# Substitutions in a minibinder against a ChrR-like cupin domain

The target was a ChrR-like cupin domain-containing protein from Actinomycetes.

Target sequence: MTQDIQILNVDEIEPVEVATGILRRRLPTTEWARGWMYDFAPGAEWPEVDVHDGEERYFVVSGEFIDRGHRLGPGSYVVFAPGSTHRPRTETGARMLGISILPR

Starting binder sequence: SDPNRFVRLRLRRRDGAGANGPPVKEVLLPSESDQRDMSERELRVFARHAAERFREARERGYEPEADLTEEEFNRAVAELL

Predicted starting complex, target first:
């Protein structure tokens, strides 16, 4: 593609199971930022504490995540500073859209 | 020069193993694109998941088909960790 815009439908991206009950879709990544989407099945939990190298943000598309002591339903927008930790899980199943800001 | 090479490892159940289940199972490894675009922590999680899936299949009597040996699979996983 030689255009300065990338358009896609996330539902057309083939996911990869990266842990039990957790599917990852790669969204367009540039030298500035990495895009991703995670689907957690009911009861799924990230298998270890996750540490962020840089700023990360996520938006809860559907369902509810439990993270850092908060219950985060659809529409929740979360910003994590570099060096922050978390270990998200869901009781109901949930989907988050995320962006990792790449360090310069 | 296919960045998606070695995405799937196929394992075939040995005859006479007595296990229920499909005759073939697959274990997915991170593609070259995944390795470039995932964080180190995401790659570690994925690699450990692949190793667990492989170990579980081996315990149930599955053996890798000719495209990868157990030694080659273990080397590929170790390179991601």
């Amino acid at each position: 593609m030689t255009q300065d815009i990338q358009i896609l439908n996330v539902d057309e991206i083939e996911p990869v199971e990266v842990a039990t009950g957790i599917l990852r879709r790669r969204l367009p990544t540039t030298e500035w930022a990495r895009g991703w989407m995670y689907d957690f099945a009911p009861g799924a939990e990230w298998p270890e504490v996750d540490v962020h190298d840089g700023e990360e943000r996520y938006f809860v598309v559907s369902g509810e995540f439990i993270d850092r002591g908060h219950r985060l339903g659809p529409g929740s927008y979360v910003v994590f500073a570099p060096g922050s930790t978390h270990r998200p899980r869901t009781e109901t199943g949930a989907r988050m859209l995320g962006i990792s800001i790449l360090p310069r | 020069s296919d960045p998606n090479r070695f995405v799937r490892l196929r394992l075939r159940r040995r005859d006479g193993a007595g296990a229920n289940g499909p005759p073939v199972k697959e274990v997915l490894l991170p593609s070259e694109s995944d390795q470039r675009d995932m964080s180190e922590r995401e790659l570690r999680v994925f690699a450990r998941h692949a190793a667990e899936r492989f170990r579980e299949a081996r315990e149930r009597g599955y053996e890798p088909e000719a495209d990868l040996t157990e030694e080659e699979f273990n080397r590929a996983v170790a390179e991601l960790l």

All structures and binding outcomes here were predicted by computer, and none was measured.

## 1. Positions 46 and 49

With Phe46 to Val and His49 to Phe, predicted affinity fell far below that of the starting design, the first reference. In the binder's second helix, Phe46 had rested on target Val16 and Val18, while His49 lay along target Glu17, Val18 and Ala19 and hydrogen-bonded to Glu17. A phenyl ring cannot make that bond, but the mutant could not be placed reliably, so the cause remained uncertain.

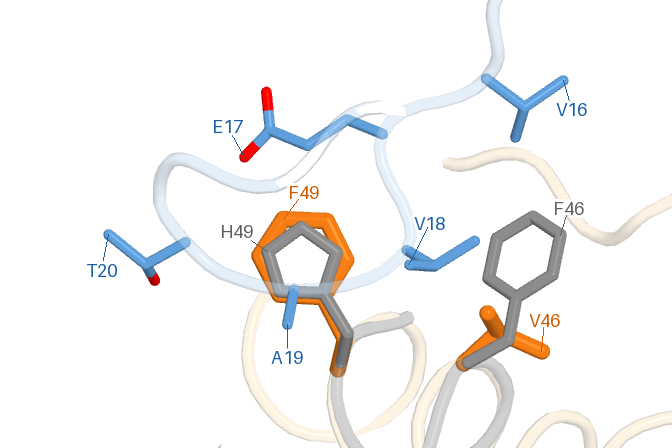
Phe46 to Val and His49 to Phe overlaid on the reference pose near target Val16 to Thr20, with old side chains gray, new ones orange and target residues blue. Only one of the repeated predictions is pictured each time, with dashes for its possible hydrogen bonds; a bond that most other predictions lack is treated as absent in the text.

## 2. Positions 35 and 46

Gln35 to Leu with Phe46 to Val was predicted to bind far worse. Gln35, in the first helix, had made no lasting target contact, and no dependable complex emerged to separate its replacement from the loss of the ring against target Val16 and Val18.

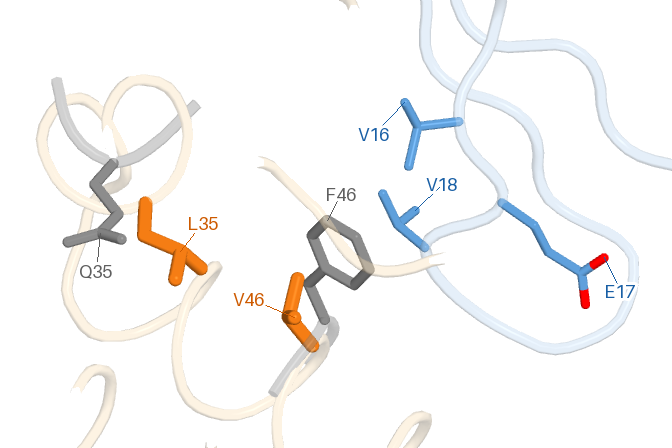
Gln35 to Leu and Phe46 to Val on the reference pose, with target Val16, Glu17 and Val18.

## 3. Positions 45 and 46

Val45 to Tyr and Phe46 to Tyr were together predicted to weaken binding greatly. Binder Val45 had sat against target Trp46, Pro47 and Glu48. Adjacent tyrosines may have crowded this face of the second helix, although the mutant's binding mode was unresolved.

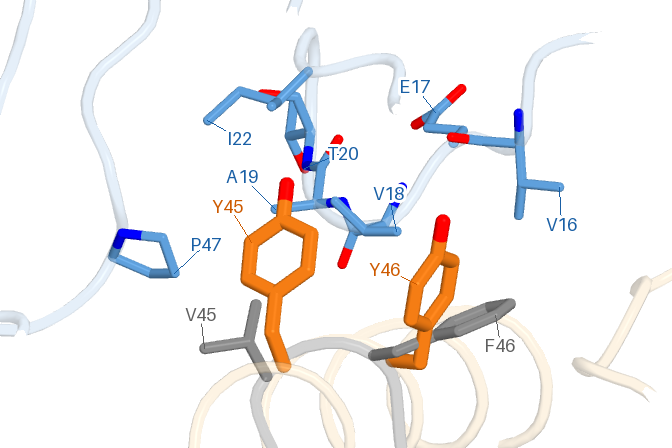
Val45 to Tyr and Phe46 to Tyr on the reference pose, near target Val16 to Thr20, Ile22 and Pro47.

## 4. Positions 44 and 48

Predicted affinity fell sharply with Arg44 to Met and Arg48 to Tyr. These second-helix arginines had formed salt bridges with Glu48 in a target loop. No trustworthy structure resulted, but removing the positive charge facing that carboxylate was a plausible cause.

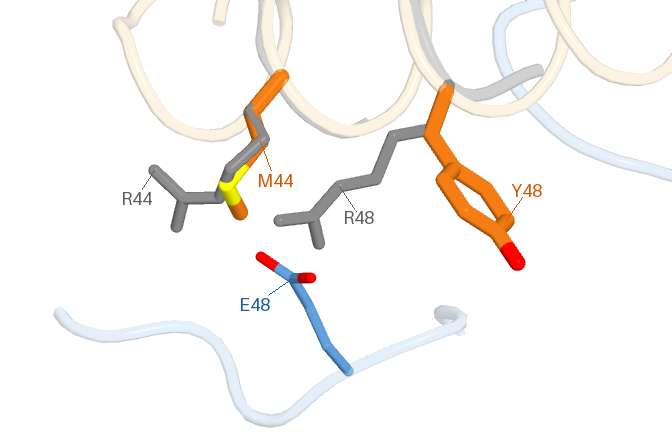
Arg44 to Met and Arg48 to Tyr on the reference pose, with target Glu48.

## 5. Positions 6 and 28

The mutant carrying Phe6 to Pro and Leu28 to Val was predicted to bind more tightly and became the reference. Neither old residue had touched the target consistently. Now Pro6, in a loop, met target Glu14 and Val16, and Val28, in the second strand, also reached Val16.

Binder Pro30 joined them on Val16, while binder Asp34 gained a salt bridge to target Arg24 and contact with Arg26. In exchange, binder Arg41 and Glu42 lost their respective salt bridges to target Asp50 and Arg24, and binder Asp37 lost its packing against Arg26. The smaller side chains may have let the binder settle around Val16, though neither could be credited alone.

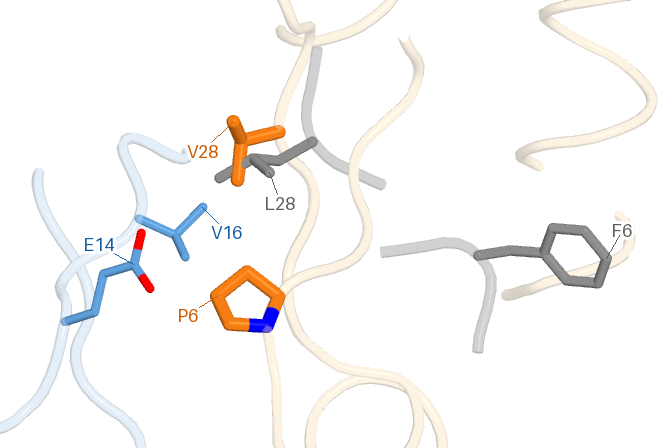
Phe6 to Pro and Leu28 to Val beside target Glu14 and Val16, with the old binder overlaid on the new pose.

## 6. Positions 30 and 49

Pro30 to Ile with His49 to Phe was predicted to be severely damaging. The loop proline had touched target Val16, and the histidine had covered target Glu17 to Ala19. Lost loop rigidity or lost ring polarity could have contributed, but there was no reliable complex to inspect.

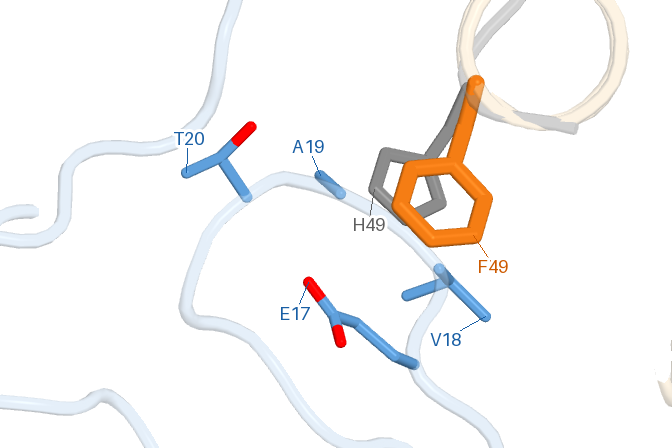
His49 to Phe on the reference pose, along target Glu17 to Thr20.

## 7. Positions 38 and 46

Combining Met38 to Gln with Phe46 to Met lowered predicted affinity steeply. Met38, in a binder loop, had leaned on target Arg24, and Phe46 in this reference contacted target Val18, Arg24 and Trp46. A polar amide and a flexible thioether may have covered that patch less well, though the mutant's placement was uncertain.

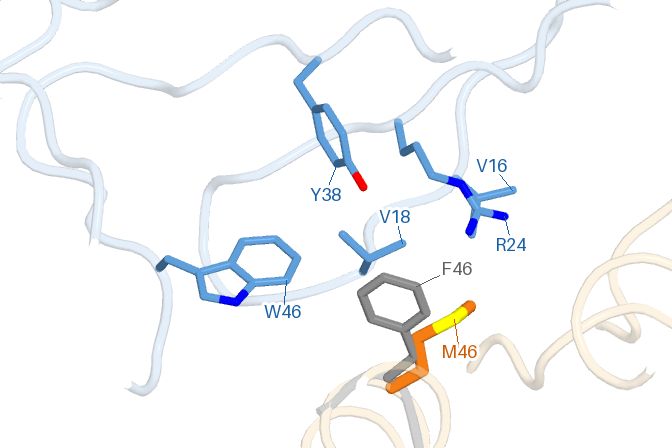
Phe46 to Met among target Val16, Val18, Arg24, Tyr38 and Trp46.

## 8. Positions 37 and 45

Asp37 to Ser with Val45 to Glu was predicted to bind much more weakly. Asp37, in the first helix, had made a salt bridge to target Arg26 and a backbone hydrogen bond with target Arg34. Serine would forfeit the charge pair, and Glu45 would bring an acid near target Glu48. Without a credible bound structure, both explanations remained inferences.

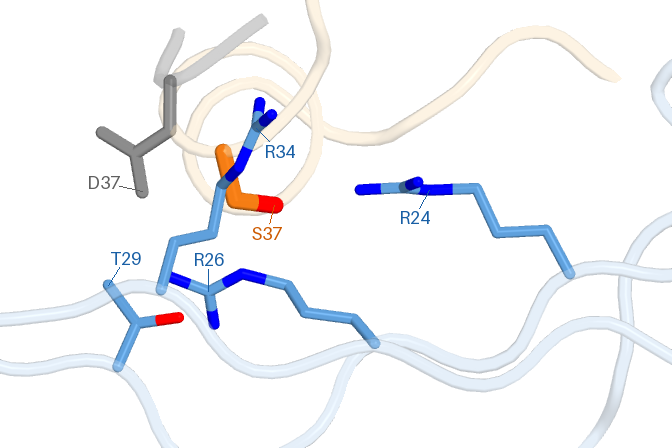
Asp37 to Ser on the reference pose, with target Arg24, Arg26, Thr29 and Arg34.

## 9. Positions 37 and 46

A large fall in predicted affinity followed Asp37 to Tyr and Phe46 to Met. The mutant found no well-defined position on the target. It had lost both the carboxylate facing target Arg26 and the ring against target Val18, and the bulky tyrosine may also have fitted poorly.

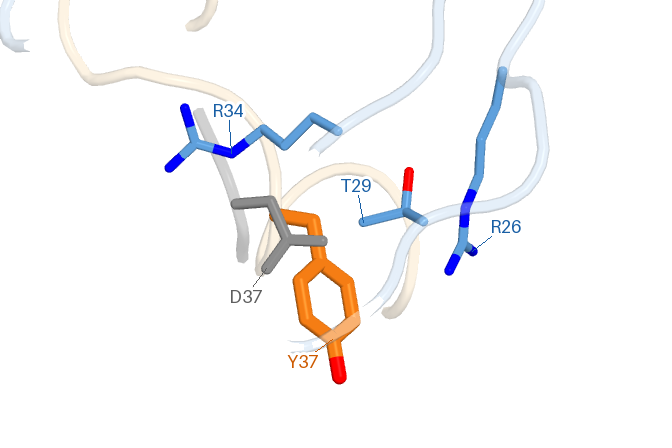
Asp37 to Tyr beside target Arg26, Thr29 and Arg34.

## 10. Positions 37 and 46

Asp37 to Ile with Phe46 to Met was predicted to bind worse than the reference. Ile37 lost the salt bridge but lay against target Arg26, Thr29 and Arg34 and kept the backbone hydrogen bond, while Met46 retained only target Val18. Binder Ser33 gained a hydrogen bond to Arg26, and binder Glu42 regained links to target Arg24 and Tyr38. The loss was smaller than in mutant 9, which also carried Met46, suggesting that isoleucine fitted position 37 better than tyrosine.

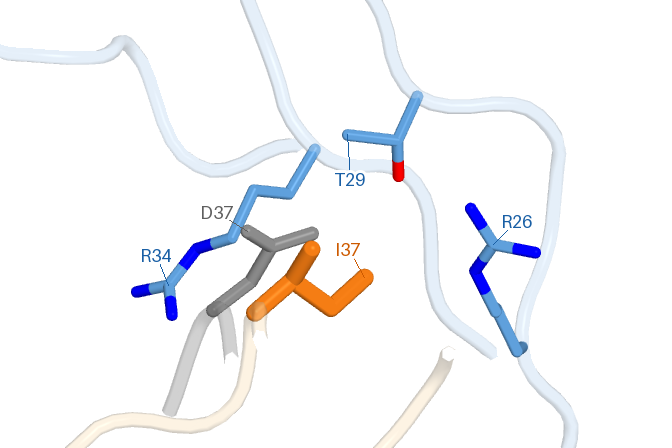
Asp37 to Ile beside target Arg26, Thr29 and Arg34.

## 11. Positions 33 and 44

Predicted affinity fell with Ser33 to Gln and Arg44 to Lys. In the first helix, Gln33 rested on target Arg26, which serine had only grazed. Position 44 had no persistent contact in either this reference or the mutant. The cost may have arisen elsewhere: binder Pro6 left target Glu14, Pro30 left target Val16, and Asp34 lost its salt bridge to target Arg24, which paired with binder Glu42 instead.

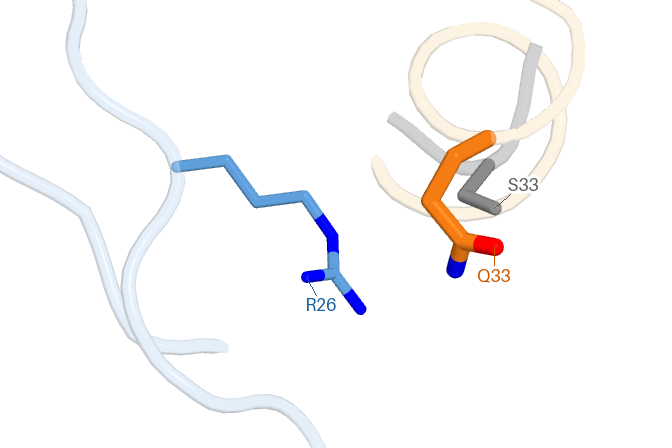
Ser33 to Gln next to target Arg26.

## 12. Positions 37 and 49

Asp37 to Ser and His49 to Ser were jointly predicted to be very damaging. Serine, short and neutral, would probably replace neither the charge pair with target Arg26 nor the ring lying over target Glu17 to Ala19. The modelled complex was too uncertain to confirm this.

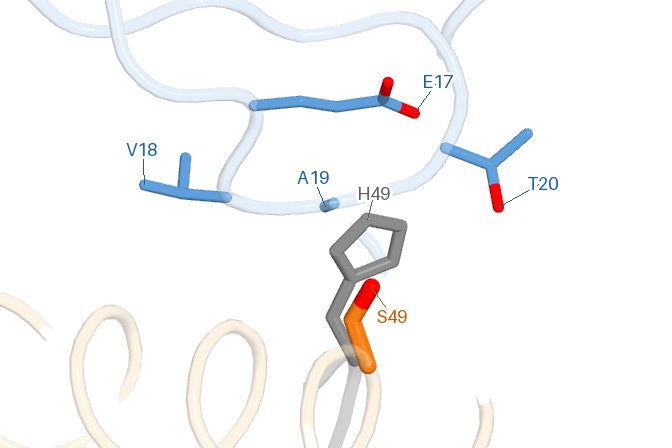
His49 to Ser on the reference pose, along target Glu17 to Thr20.

## 13. Positions 34 and 45

The mutant with Asp34 to Gln and Val45 to Met was predicted to bind far more weakly. Position 34, in the first helix, traded its salt bridge to target Arg24 and contact with Arg26 for contact with target Val16. Met45 kept target Pro47, left Glu48 and reached Val18, Ala19 and Trp46. Meanwhile binder Pro6 and Val28 came away from Val16, suggesting a shift in the binder that methionine's wider reach did not repay.

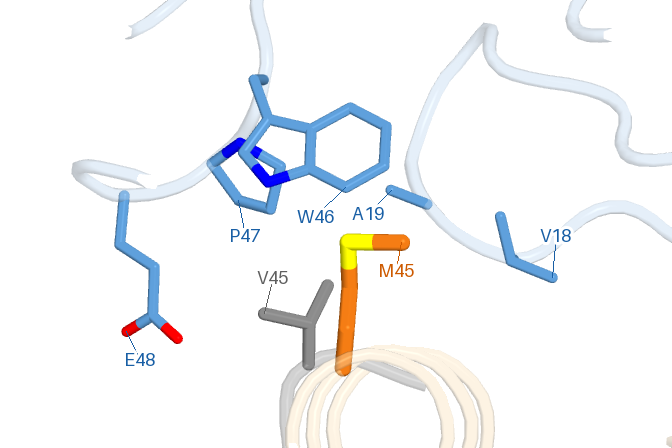
Val45 to Met among target Val18, Ala19, Trp46, Pro47 and Glu48.

## 14. Positions 33 and 46

Predicted affinity rose with Ser33 to Ala and Phe46 to Val, and this mutant became the reference. Ala33 settled against target Arg26, while Val46 kept target Val18 and released Arg24 and Trp46. Binder Asp37 gained packing and a hydrogen bond with target Thr29, although binder Glu42 came close to the like-charged target Asp50.

Alanine favors helices and may have steadied the first helix against the target. Val46 had also appeared in mutants 1 and 2, so either its effect depended on its surroundings or the accompanying substitutions drove the outcomes.

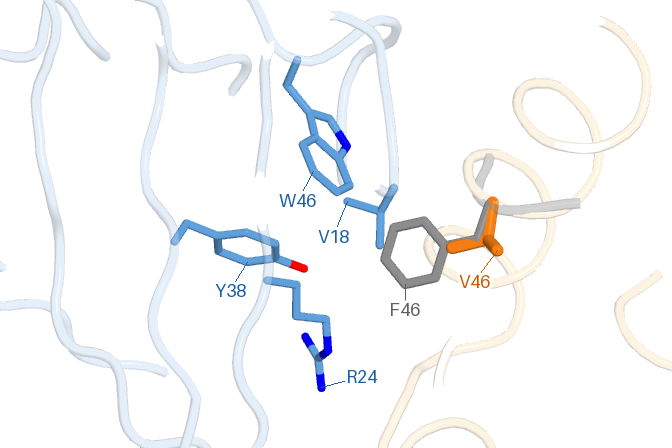
Phe46 to Val with target Val18, Arg24, Tyr38 and Trp46.

## 15. Positions 34 and 49

Asp34 to Glu with His49 to Asn was predicted to weaken binding drastically. Glu34 preserved the contacts with target Arg24 and Arg26, salt bridge included, whereas Asn49 held target Val18 and Ala19 but lost Glu17. Binder Ala33 slipped off Arg26, and binder Asp37 gained a salt bridge to target Arg34. These modest changes did not explain so large a fall.

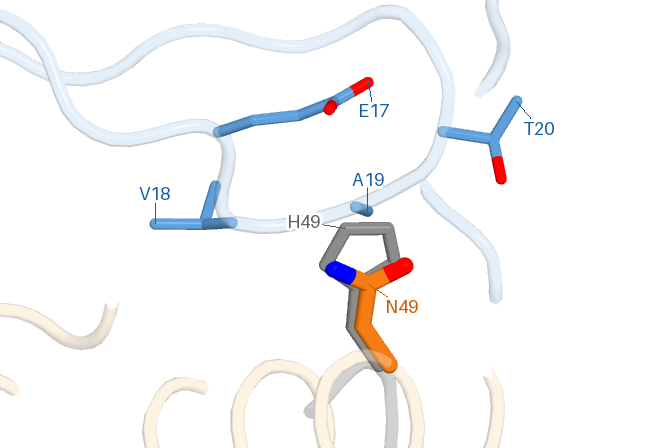
His49 to Asn along target Glu17 to Thr20.

## 16. Positions 26 and 34

After Glu26 to Asp and Asp34 to Phe, predicted affinity was far lower. Glu26, in the binder's second strand, had no stable target contact, while Asp34 had faced target Arg24 and Arg26. A large uncharged ring probably suited that basic patch poorly, but no convincing complex was obtained.

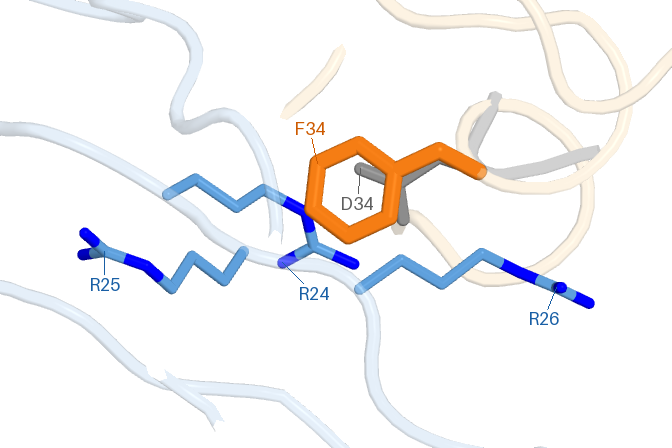
Asp34 to Phe on the reference pose, with target Arg24, Arg25 and Arg26.

## 17. Positions 45 and 49

Val45 to Leu with His49 to Trp was predicted to bind worse. Leu45 touched the same target residues as valine. Trp49 kept target Glu17 to Ala19, extended to Thr20 and hydrogen-bonded to the Glu17 backbone, so the contacts offered no clear reason for the decline.

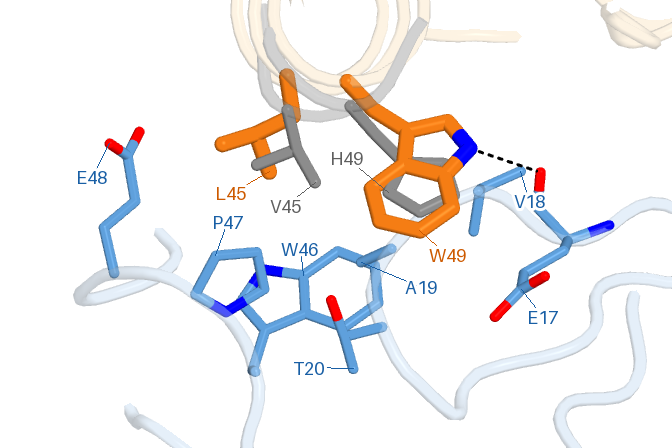
Val45 to Leu and His49 to Trp with target Glu17 to Thr20 and Trp46 to Glu48.

## The best design and what the predictions favored

Mutant 14 was the best overall, carrying Phe6 to Pro, Leu28 to Val, Ser33 to Ala and Phe46 to Val. It was predicted to bind far better than the start, with a confidently modelled interface.

Final binder sequence: SDPNRPVRLRLRRRDGAGANGPPVKEVVLPSEADQRDMSERELRVVARHAAERFREARERGYEPEADLTEEEFNRAVAELL

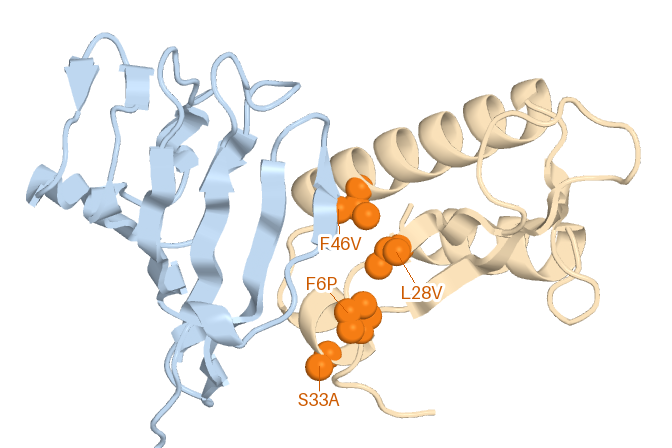
The final complex, with the target pale blue, the binder pale orange and side chains that differ from the start as orange spheres.

The predictions favored compact nonpolar side chains on the target's strand valines: binder Pro6, Val28 and Pro30 around Val16, and Val46 on Val18. Target Arg24 and Arg26 were best met by aspartates at binder positions 34 and 37, flanked by Ala33 and Met38. Binder Val45 suited the target loop from Trp46 to Glu48, and His49 suited the stretch from Glu17 to Ala19. Arginines complemented target acids, with binder Arg44 and Arg48 on Glu48 and Arg8 on Glu14.

Since substitutions came in pairs, preferences at single positions remained inferences. On that basis, the predictions argued against replacing either aspartate or His49, removing both arginines facing Glu48, placing a larger or acidic residue at position 45, or using methionine or tyrosine at position 46. They favored small side chains and matched charges over added bulk, even where a larger residue reached more of the target.